Interviewer: What is the target, and where does the binder sit on it?

Designer: It is a DUF3263 domain-containing protein from Micrococcaceae, possibly just one domain of it. The binder, an antibody Fv, is modelled against a mostly helical, highly charged patch near the C-terminal end.

Interviewer: The target sequence is: MGAQAGELDEQQRAILDLEKRRFKYQGAKERAIGAQLGMPVTEYYQRLNALLDTEAAWAAEPVLVRRLRELRDS

The starting Fv is: VH: EVKLLESGGGLVKPGGSLKLSCTASGINFSKYSFSWVRQIPEKRLEWVASIGVDGSTTYPDSVAGRFTISRDNVRNILYLQMSSLRSEDTALYYCARGFRLKYWGQGTLVTVSS VL: DIVMTQAAFSNPVTLGTSASISCRSTKSLLDSEGDTWLYWYLQKPGQSPQLLIYQASKRASGVPNRFSSSGSGTDFTLRISRVEAEDVGVYYCAQAYDRRRTFGGGTKLEIK

In silico complex, binder last:
């Protein structure tokens, strides 16, 4: 890893933390997004999509980020 | 249907510069990362640049400082600015979409020769 | 960097029989969540590469089920059952475990 990366801000960390959790149903995830992050679902996924390509996200969560980048291509 | 089309290749002398373009259609361009991959015909494939959705860039040491990948999300165009070109940069340059490199263009040929 | 190694040629195969193409990496491509970050591409004569297999075992959309891939860690095999004339080309393995993507040298499938 050795690439220089910026640090995640508090919201970016919270987004990645939420992505690490398992949800039985998408509706449960969407409720958690609202309850824990206070943002609309569409805004959440826009921010997640941009976050996945950052050096900060890769440095912090390489296994998660690699998986999510791959899933984005499906 | 997804289509990627490279252009801008040509003959250039060592030390010169060249800017490649890749136009994309049939996709939501701004949603995906993109890469440039080069190939000496029927030989090794070599990744040379990637750009993320947020505009972040990554390069191998072989081209770092000489190549710059960029994107225009309004026009759906991917670019590769090449400078300080060397004979070993001679190759067919492909653009490719995403982490899987699922869609590839047909390539544009760059020849670096005296 | 992770080096990917392939033989330049496969054993020639008769149409309708099976072929196997090997790939080896200098580091394990298996991550801590159990995913393996090996990819296979086919480049047919005169064409650009096309994705066949992602994450070691998953076929890309539109790829026939006669293509399969197996292997773990550092040793991988692409298997083609009932080889057809359209399968002729060069098969590349690649790793996406590291940010610095690397490709094998390619294996040319020959039909006899």
């Amino acid at each position: 890893m050795g690439a220089q990366a910026g640090e995640l801000d508090e919201q970016q960390r919270a987004i990645l933390d939420l992505e690490k959790r398992r949800f039985k149903y998408q509706g449960a995830k969407e409720r958690a997004i609202g309850a824990q992050l206070g943002m609309p679902v569409t805004e959440y996924y826009q921010r997640l999509n941009a976050l996945l390509d950052t050096e900060a996200a890769w440095a912090a969560e390489p296994v998660l980020v690699r998986r999510l980048r791959e899933l984005r291509d499906s | 249907e997804v289509k990627l089309l490279e252009s801008g290749g040509g003959l250039v002398k060592p030390g010169g510069s060249l800017k490649l373009s890749c136009t994309a259609s049939g996709i939501n361009f701004s949603k995906y990362s993109f890469s440039w991959v080069r190939q000496i015909p029927e030989k090794r494939l070599e990744w040379v640049a990637s750009i993320g959705v947020d505009g972040s860039t990554t390069y191998p040491d072989s081209v770092a400082g000489r190549f710059t990948i960029s994107r225009d999300n309004v026009r759906n165009i991917l670019y590769l600015q090449m400078s300080s070109l060397r004979s070993e940069d001679t190759a067919l340059y492909y653009c490719a979409r995403g982490f899987r490199l699922k869609y590839w263009g047909q390539g544009t040929l760059v020849t670096v020769s005296s | 960097d992770i080096v990917m190694t392939q033989a330049a040629f496969s054993n020639p195969v008769t149409l309708g029989t099976s072929a196997s193409i090997s790939c080896r990496s200098t580091k394990s491509l298996l991550d801590s969540e159990g995913d393996t970050w090996l990819y296979w591409y086919l480049q047919k004569p005169g064409q650009s590469p096309q994705l066949l297999i992602y994450q070691a075992s998953k076929r890309a959309s539109g790829v026939p089920n006669r293509f399969s891939s197996s292997g773990s860690g550092t040793d991988f095999t692409l298997r083609i059952s009932r080889v057809e004339a359209e399968d002729v080309g060069v098969y590349y393995c690649a790793q996406a475990y590291d940010r610095r993507r690397t490709f094998g040298g390619g294996t040319k499938l020959e039909i006899k």

How should I read the results?

Designer: All structures and outcomes are computed rather than measured, with each mutation's effect inferred from a predicted interface. H: and L: mark the heavy and light chains, each numbered sequentially, and target residues have no prefix. Every variant is made from the best design so far, the template.

Interviewer: What does L:Y97K do to affinity for the target?

Designer: It reduces predicted affinity, so tyrosine stays. Either residue at this CDR-L3 position rests against R66 and makes a backbone hydrogen bond to it, but lysine brings a positive charge toward that arginine, which may be the cost. Heavy-chain contacts also shift around D73, and H:K31 loses its hydrogen bond to N49.

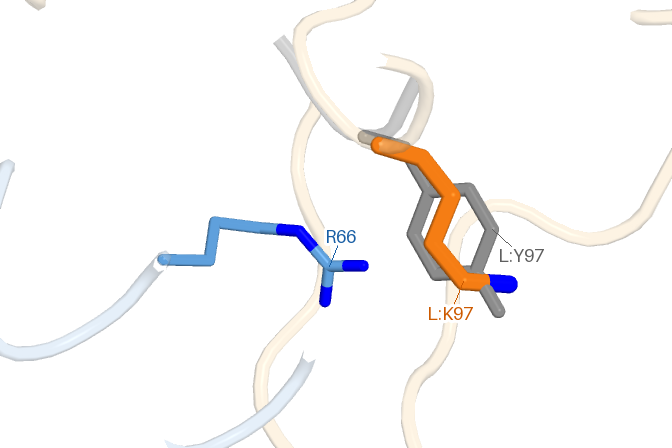
L:Y97K beside R66, with the old side chain gray, the new one orange and the target blue. In every panel, a dashed line is a polar contact in that particular model; the discussion ignores those that don't recur across predictions.

Interviewer: Is the H:S33E variant a stronger binder than the template?

Designer: Yes, it is predicted to be stronger, and it becomes the template. The CDR-H1 serine hardly reaches D53 and R72, whereas the longer glutamate forms salt bridges with R69 and R72. These probably outweigh its closeness to the negative D53. Elsewhere, H:R97 gains a salt bridge to D73, while H:K31 and H:S56 lose hydrogen bonds.

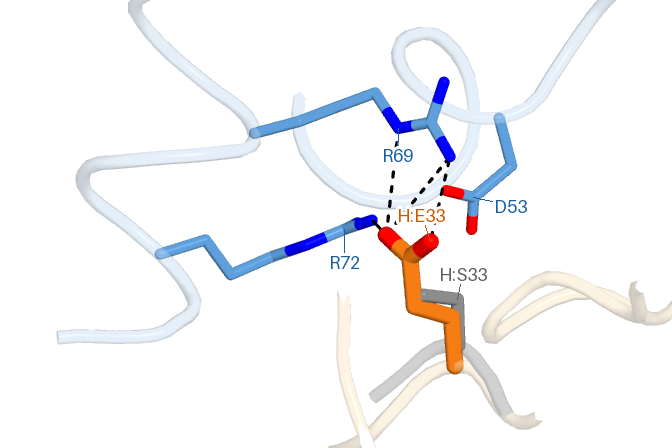
H:S33E with target residues D53, R69 and R72.

Interviewer: Does the Fv bind better with L:Y97F?

Designer: No, about the same in the prediction, so tyrosine stays. Phenylalanine preserves the packing and backbone hydrogen bond with R66, suggesting that the hydroxyl adds little.

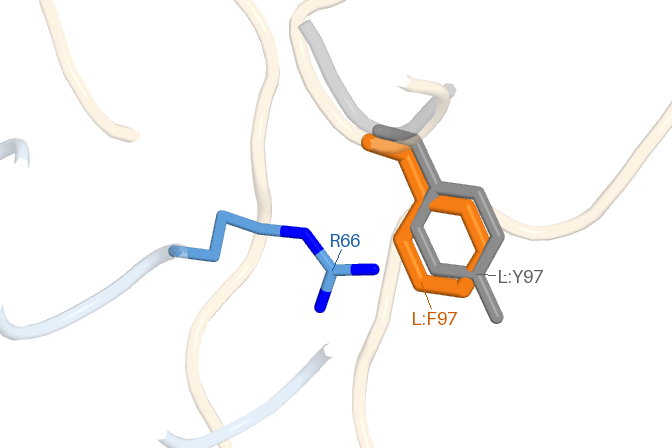
L:Y97F beside the target's R66.

Interviewer: What does L:D31N do to affinity?

Designer: It sharply reduces predicted affinity and is dropped. This CDR-L1 aspartate touches V63 and forms a salt bridge with R66. Asparagine has a similar shape without the charge, so the charge probably matters, though the variant cannot be placed reliably enough to inspect its contacts.

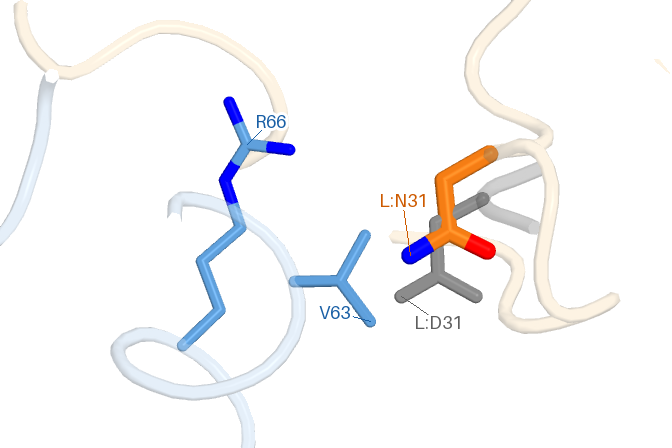
L:D31N with target residues V63 and R66.

Interviewer: Is the H:V53L variant stronger than the template?

Designer: No, its computed binding is equivalent, and valine stays. Both residues make a backbone hydrogen bond from CDR-H2 to the target's D53. Leucine also reaches N49 and R72, but that extra contact brings no evident benefit.

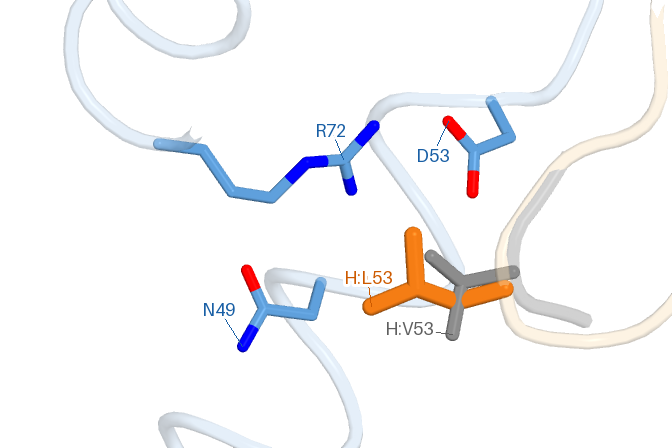
H:V53L with target residues N49, D53 and R72.

Interviewer: Does it bind better with H:R100H?

Designer: No, predicted binding is far worse, so arginine stays. From CDR-H3, it lies against E70, D73 and S74 and forms a salt bridge with E70. The shorter, mostly neutral histidine keeps the backbone bond to D73, but offers E70 a hydrogen bond instead and misses S74. L:Y39 and L:Y54 lose their E70 contacts too, so a looser hold on that glutamate is the likely cause.

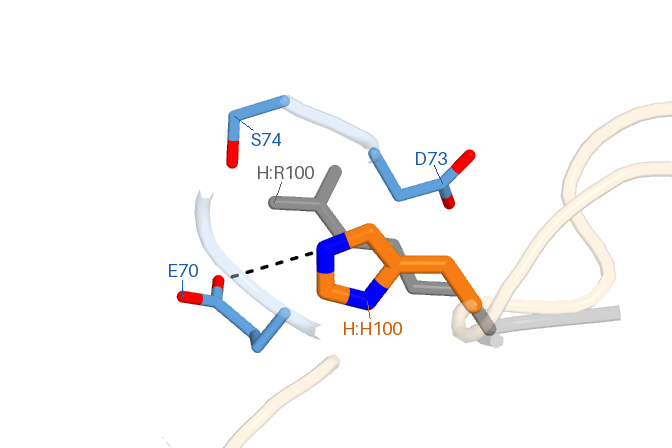
H:R100H with target residues E70, D73 and S74.

Interviewer: How does H:F99R affect affinity?

Designer: Predicted affinity falls steeply, and the template stands. This CDR-H3 phenylalanine lies across R69, E70 and D73, with a backbone hydrogen bond to D73. The variant has no dependable pose, but replacing a nonpolar ring with a positive charge beside R69 plausibly spoils the fit.

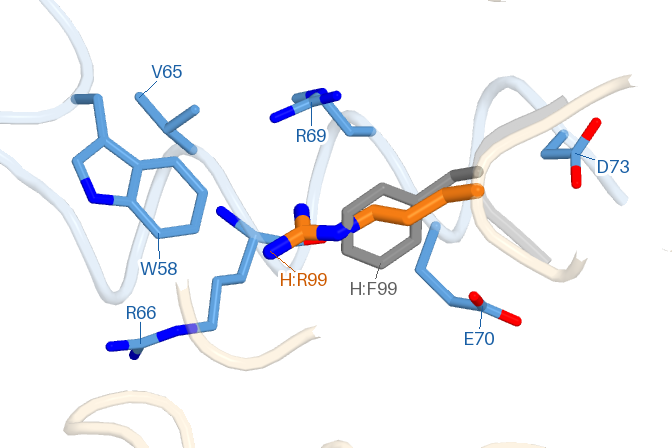
H:F99R laid onto the earlier design's pose, with target residues including W58, R69, E70 and D73.

Interviewer: Is the L:Q55D variant a stronger binder?

Designer: No, it is predicted to be much weaker and is discarded. The CDR-L2 glutamine sits against E70, where aspartate would put one negative charge beside another. Repulsion is only an inference, since the variant's placement is uncertain.

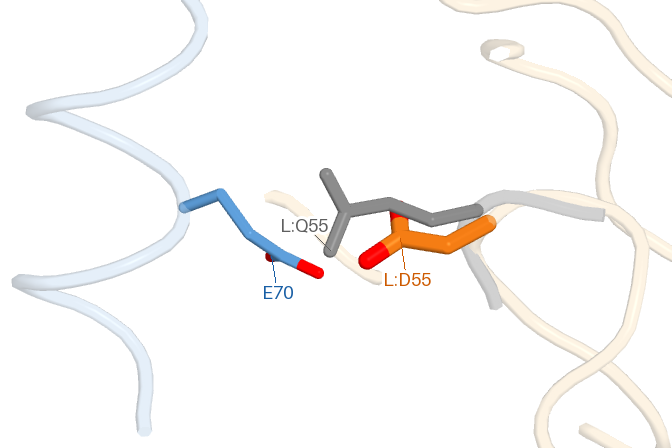
L:Q55D beside the target's E70.

Interviewer: Does the Fv bind better with L:Y97D?

Designer: No, modelled binding is far worse, and tyrosine stays. Aspartate keeps the backbone bond to R66 and trades ring packing for a salt bridge. Elsewhere, H:F99 shifts its packing from D73 to R66, and L:R99 loses a hydrogen bond to D53. Since both charges fare badly and phenylalanine is tolerated, this position appears to favor an uncharged ring, even over a complementary charge.

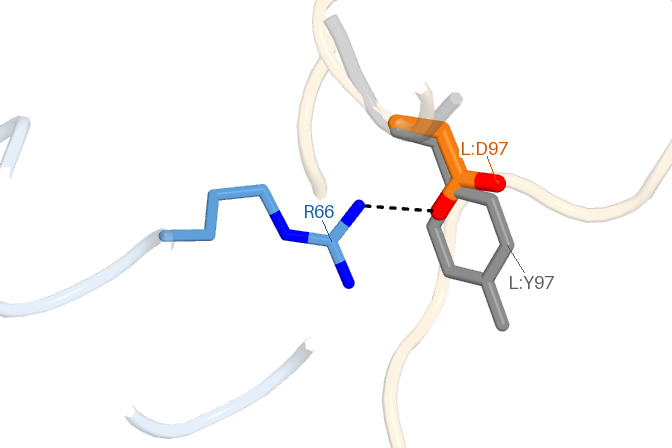
L:Y97D beside the target's R66.

Interviewer: What does H:R100E do to affinity?

Designer: It greatly reduces computed affinity and is not kept. The arginine that pairs with E70 becomes an acid facing both E70 and D73. No reliable pose emerges, but together with the histidine result, this suggests a need for a long, positive side chain.

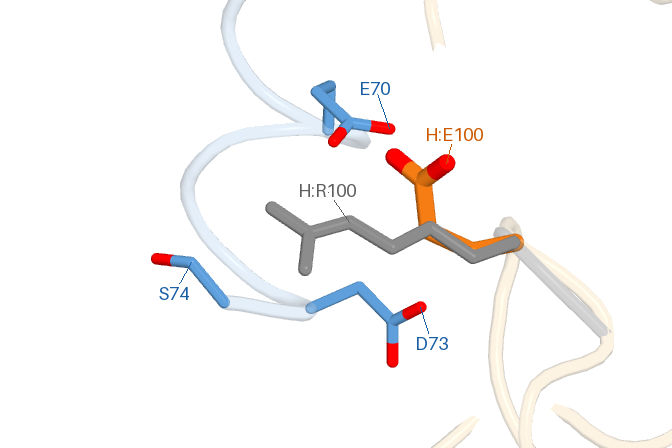
H:R100E laid onto the earlier design's pose, with target residues E70, D73 and S74.

Interviewer: Is the L:W37D variant stronger than the template?

Designer: No, far weaker by prediction, so tryptophan stays. Its broad ring in CDR-L1 covers R66, R67 and E70, whose long side chains offer packing surface as well as charge. A small aspartate probably cannot replace that cover, although its own contacts are unresolved.

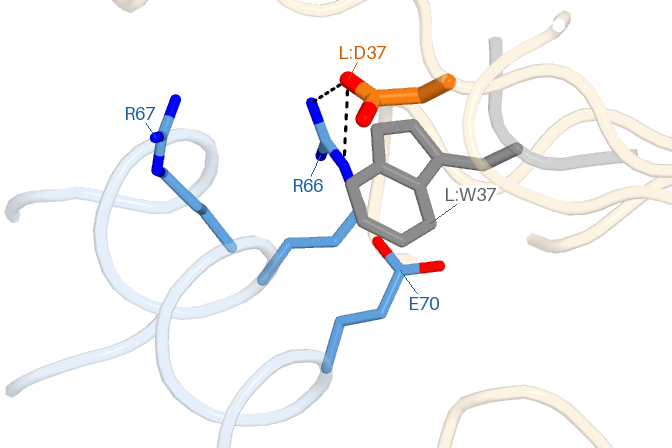
L:W37D with target residues R66, R67 and E70.

Interviewer: Does it bind better with L:Q55I?

Designer: No, expected binding is about the same, and glutamine stays. Isoleucine also leans on E70, while L:Y39 loses its hydrogen bond there and H:F99 gains contact with R66. Glutamine's amide thus seems dispensable, and aspartate's trouble is more likely its charge.

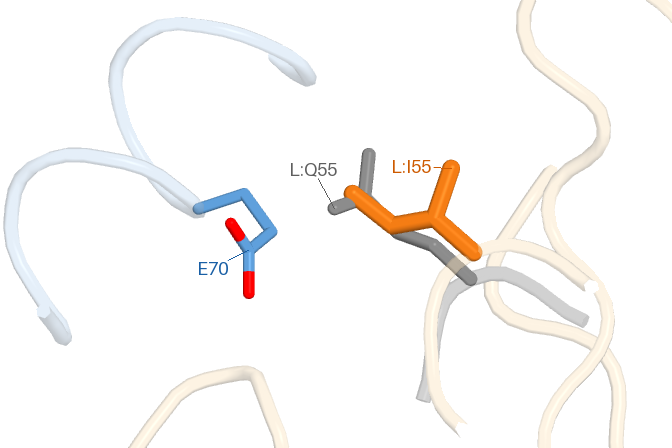
L:Q55I beside the target's E70.

Interviewer: What happens to affinity with L:D31R?

Designer: It drops heavily in the prediction, so aspartate remains. The mutation replaces R66's salt-bridge partner with a bulky residue of like charge. The resulting complex is uncertain, but both this and asparagine point to a preference for an acid here.

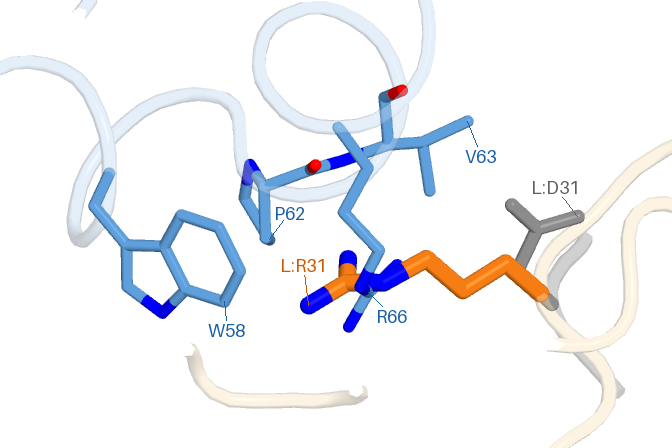
L:D31R laid onto the earlier design's pose, with target residues W58, P62, V63 and R66.

Interviewer: Is the L:R99I variant a stronger binder?

Designer: Yes, stronger as modelled, and it becomes the template. The CDR-L3 arginine contacts E55 and W58 and hydrogen-bonds to the D53 backbone, but lies close to the positive R69. Isoleucine gives up that bond and keeps the packing. Relief of repulsion and a nonpolar partner for W58 may explain the gain, along with new contacts from H:T58 to E55 and H:F99 to W58.

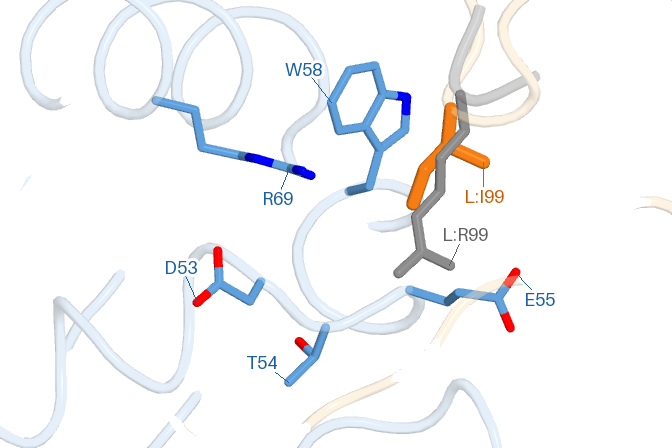
L:R99I with target residues D53, T54, E55, W58 and R69.

Interviewer: Does the Fv bind better with L:R100Y?

Designer: No, predicted binding is much the same, so the template is unchanged. This CDR-L3 arginine only grazes E55. Tyrosine makes a hydrogen bond to it, but perhaps gains little over the water it would displace.

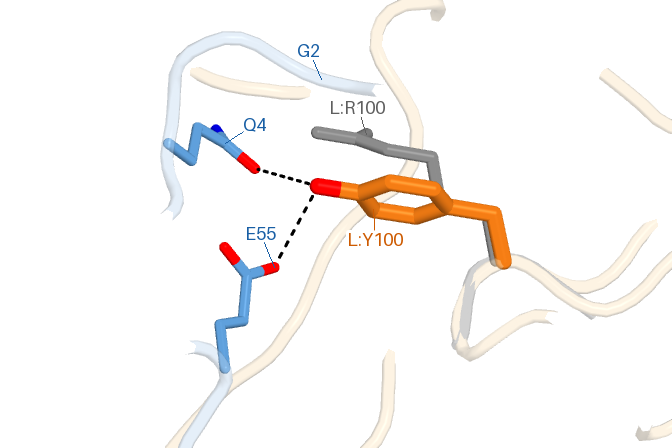
L:R100Y with target residues G2, Q4 and E55.

Interviewer: What does H:D54G do to affinity?

Designer: It raises predicted affinity and joins the template. The CDR-H2 aspartate rests on A50, with its negative charge near the target's D53. Glycine scarcely contacts either, and H:S56 regains its hydrogen bond to the D53 backbone. Removing repulsion probably outweighs the lost packing, and glycine's flexibility may also help.

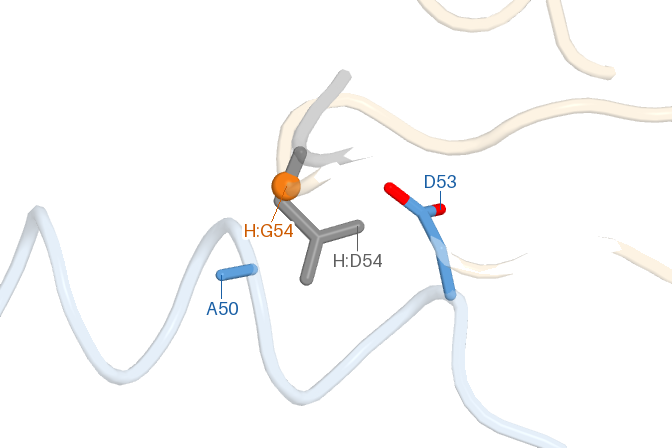
H:D54G with target residues A50 and D53.

Interviewer: Is the H:F99L variant stronger than the template?

Designer: No, it is predicted to be weaker, so phenylalanine stays. Leucine retains contact with R69 and E70 and the backbone bond to D73, but loses packing against W58 and D73. H:R100 also loses packing on E70, and L:Y39 its hydrogen bond there. With arginine also disfavored, the broad aromatic ring seems to matter.

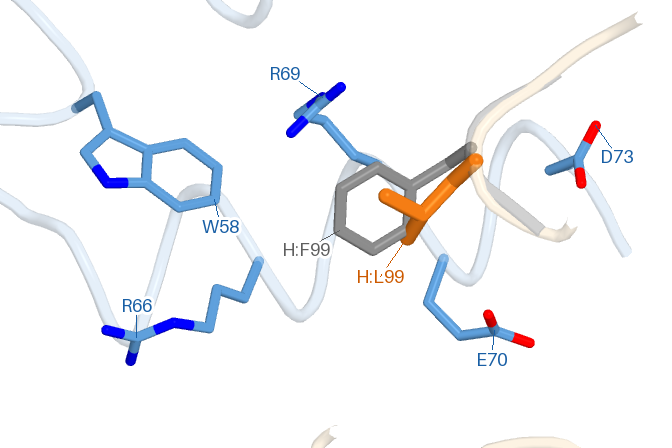
H:F99L with target residues W58, R66, R69, E70 and D73.

Interviewer: Which design is best overall?

Designer: The one carrying H:S33E, L:R99I and H:D54G. It is predicted to bind far better than the starting Fv, and its interface is modelled with confidence.

Its sequence is: VH: EVKLLESGGGLVKPGGSLKLSCTASGINFSKYEFSWVRQIPEKRLEWVASIGVGGSTTYPDSVAGRFTISRDNVRNILYLQMSSLRSEDTALYYCARGFRLKYWGQGTLVTVSS VL: DIVMTQAAFSNPVTLGTSASISCRSTKSLLDSEGDTWLYWYLQKPGQSPQLLIYQASKRASGVPNRFSSSGSGTDFTLRISRVEAEDVGVYYCAQAYDIRRTFGGGTKLEIK

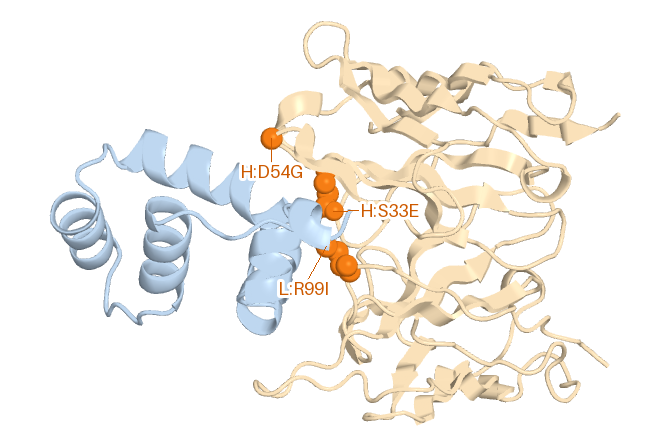
The whole final complex, with the target pale blue, the binder pale orange and side chains that differ from the start as orange spheres.

Interviewer: What does this target want from a binder?

Designer: The predictions favor aromatic rings along its charged helical surface: H:F99 against W58, R69, E70 and D73, L:W37 over R66, R67 and E70, and tyrosine or phenylalanine at L:97 beside R66. Around those rings they favor well-placed charges, with H:E33 meeting R69 and R72 and H:R100 meeting E70. Aspartate is also preferred at L:31, although the final model shows it against V63 without the earlier salt bridge to R66.

Elsewhere they favor neutral residues: isoleucine at L:99 by W58, glycine at H:54 near D53, and glutamine or isoleucine at L:55 against E70. They argue against shrinking or charging the rings, and against placing like charges together without compensating partners. An added salt bridge or hydrogen bond does not assure better predicted binding, and removing a poorly placed charge can be worth losing a contact.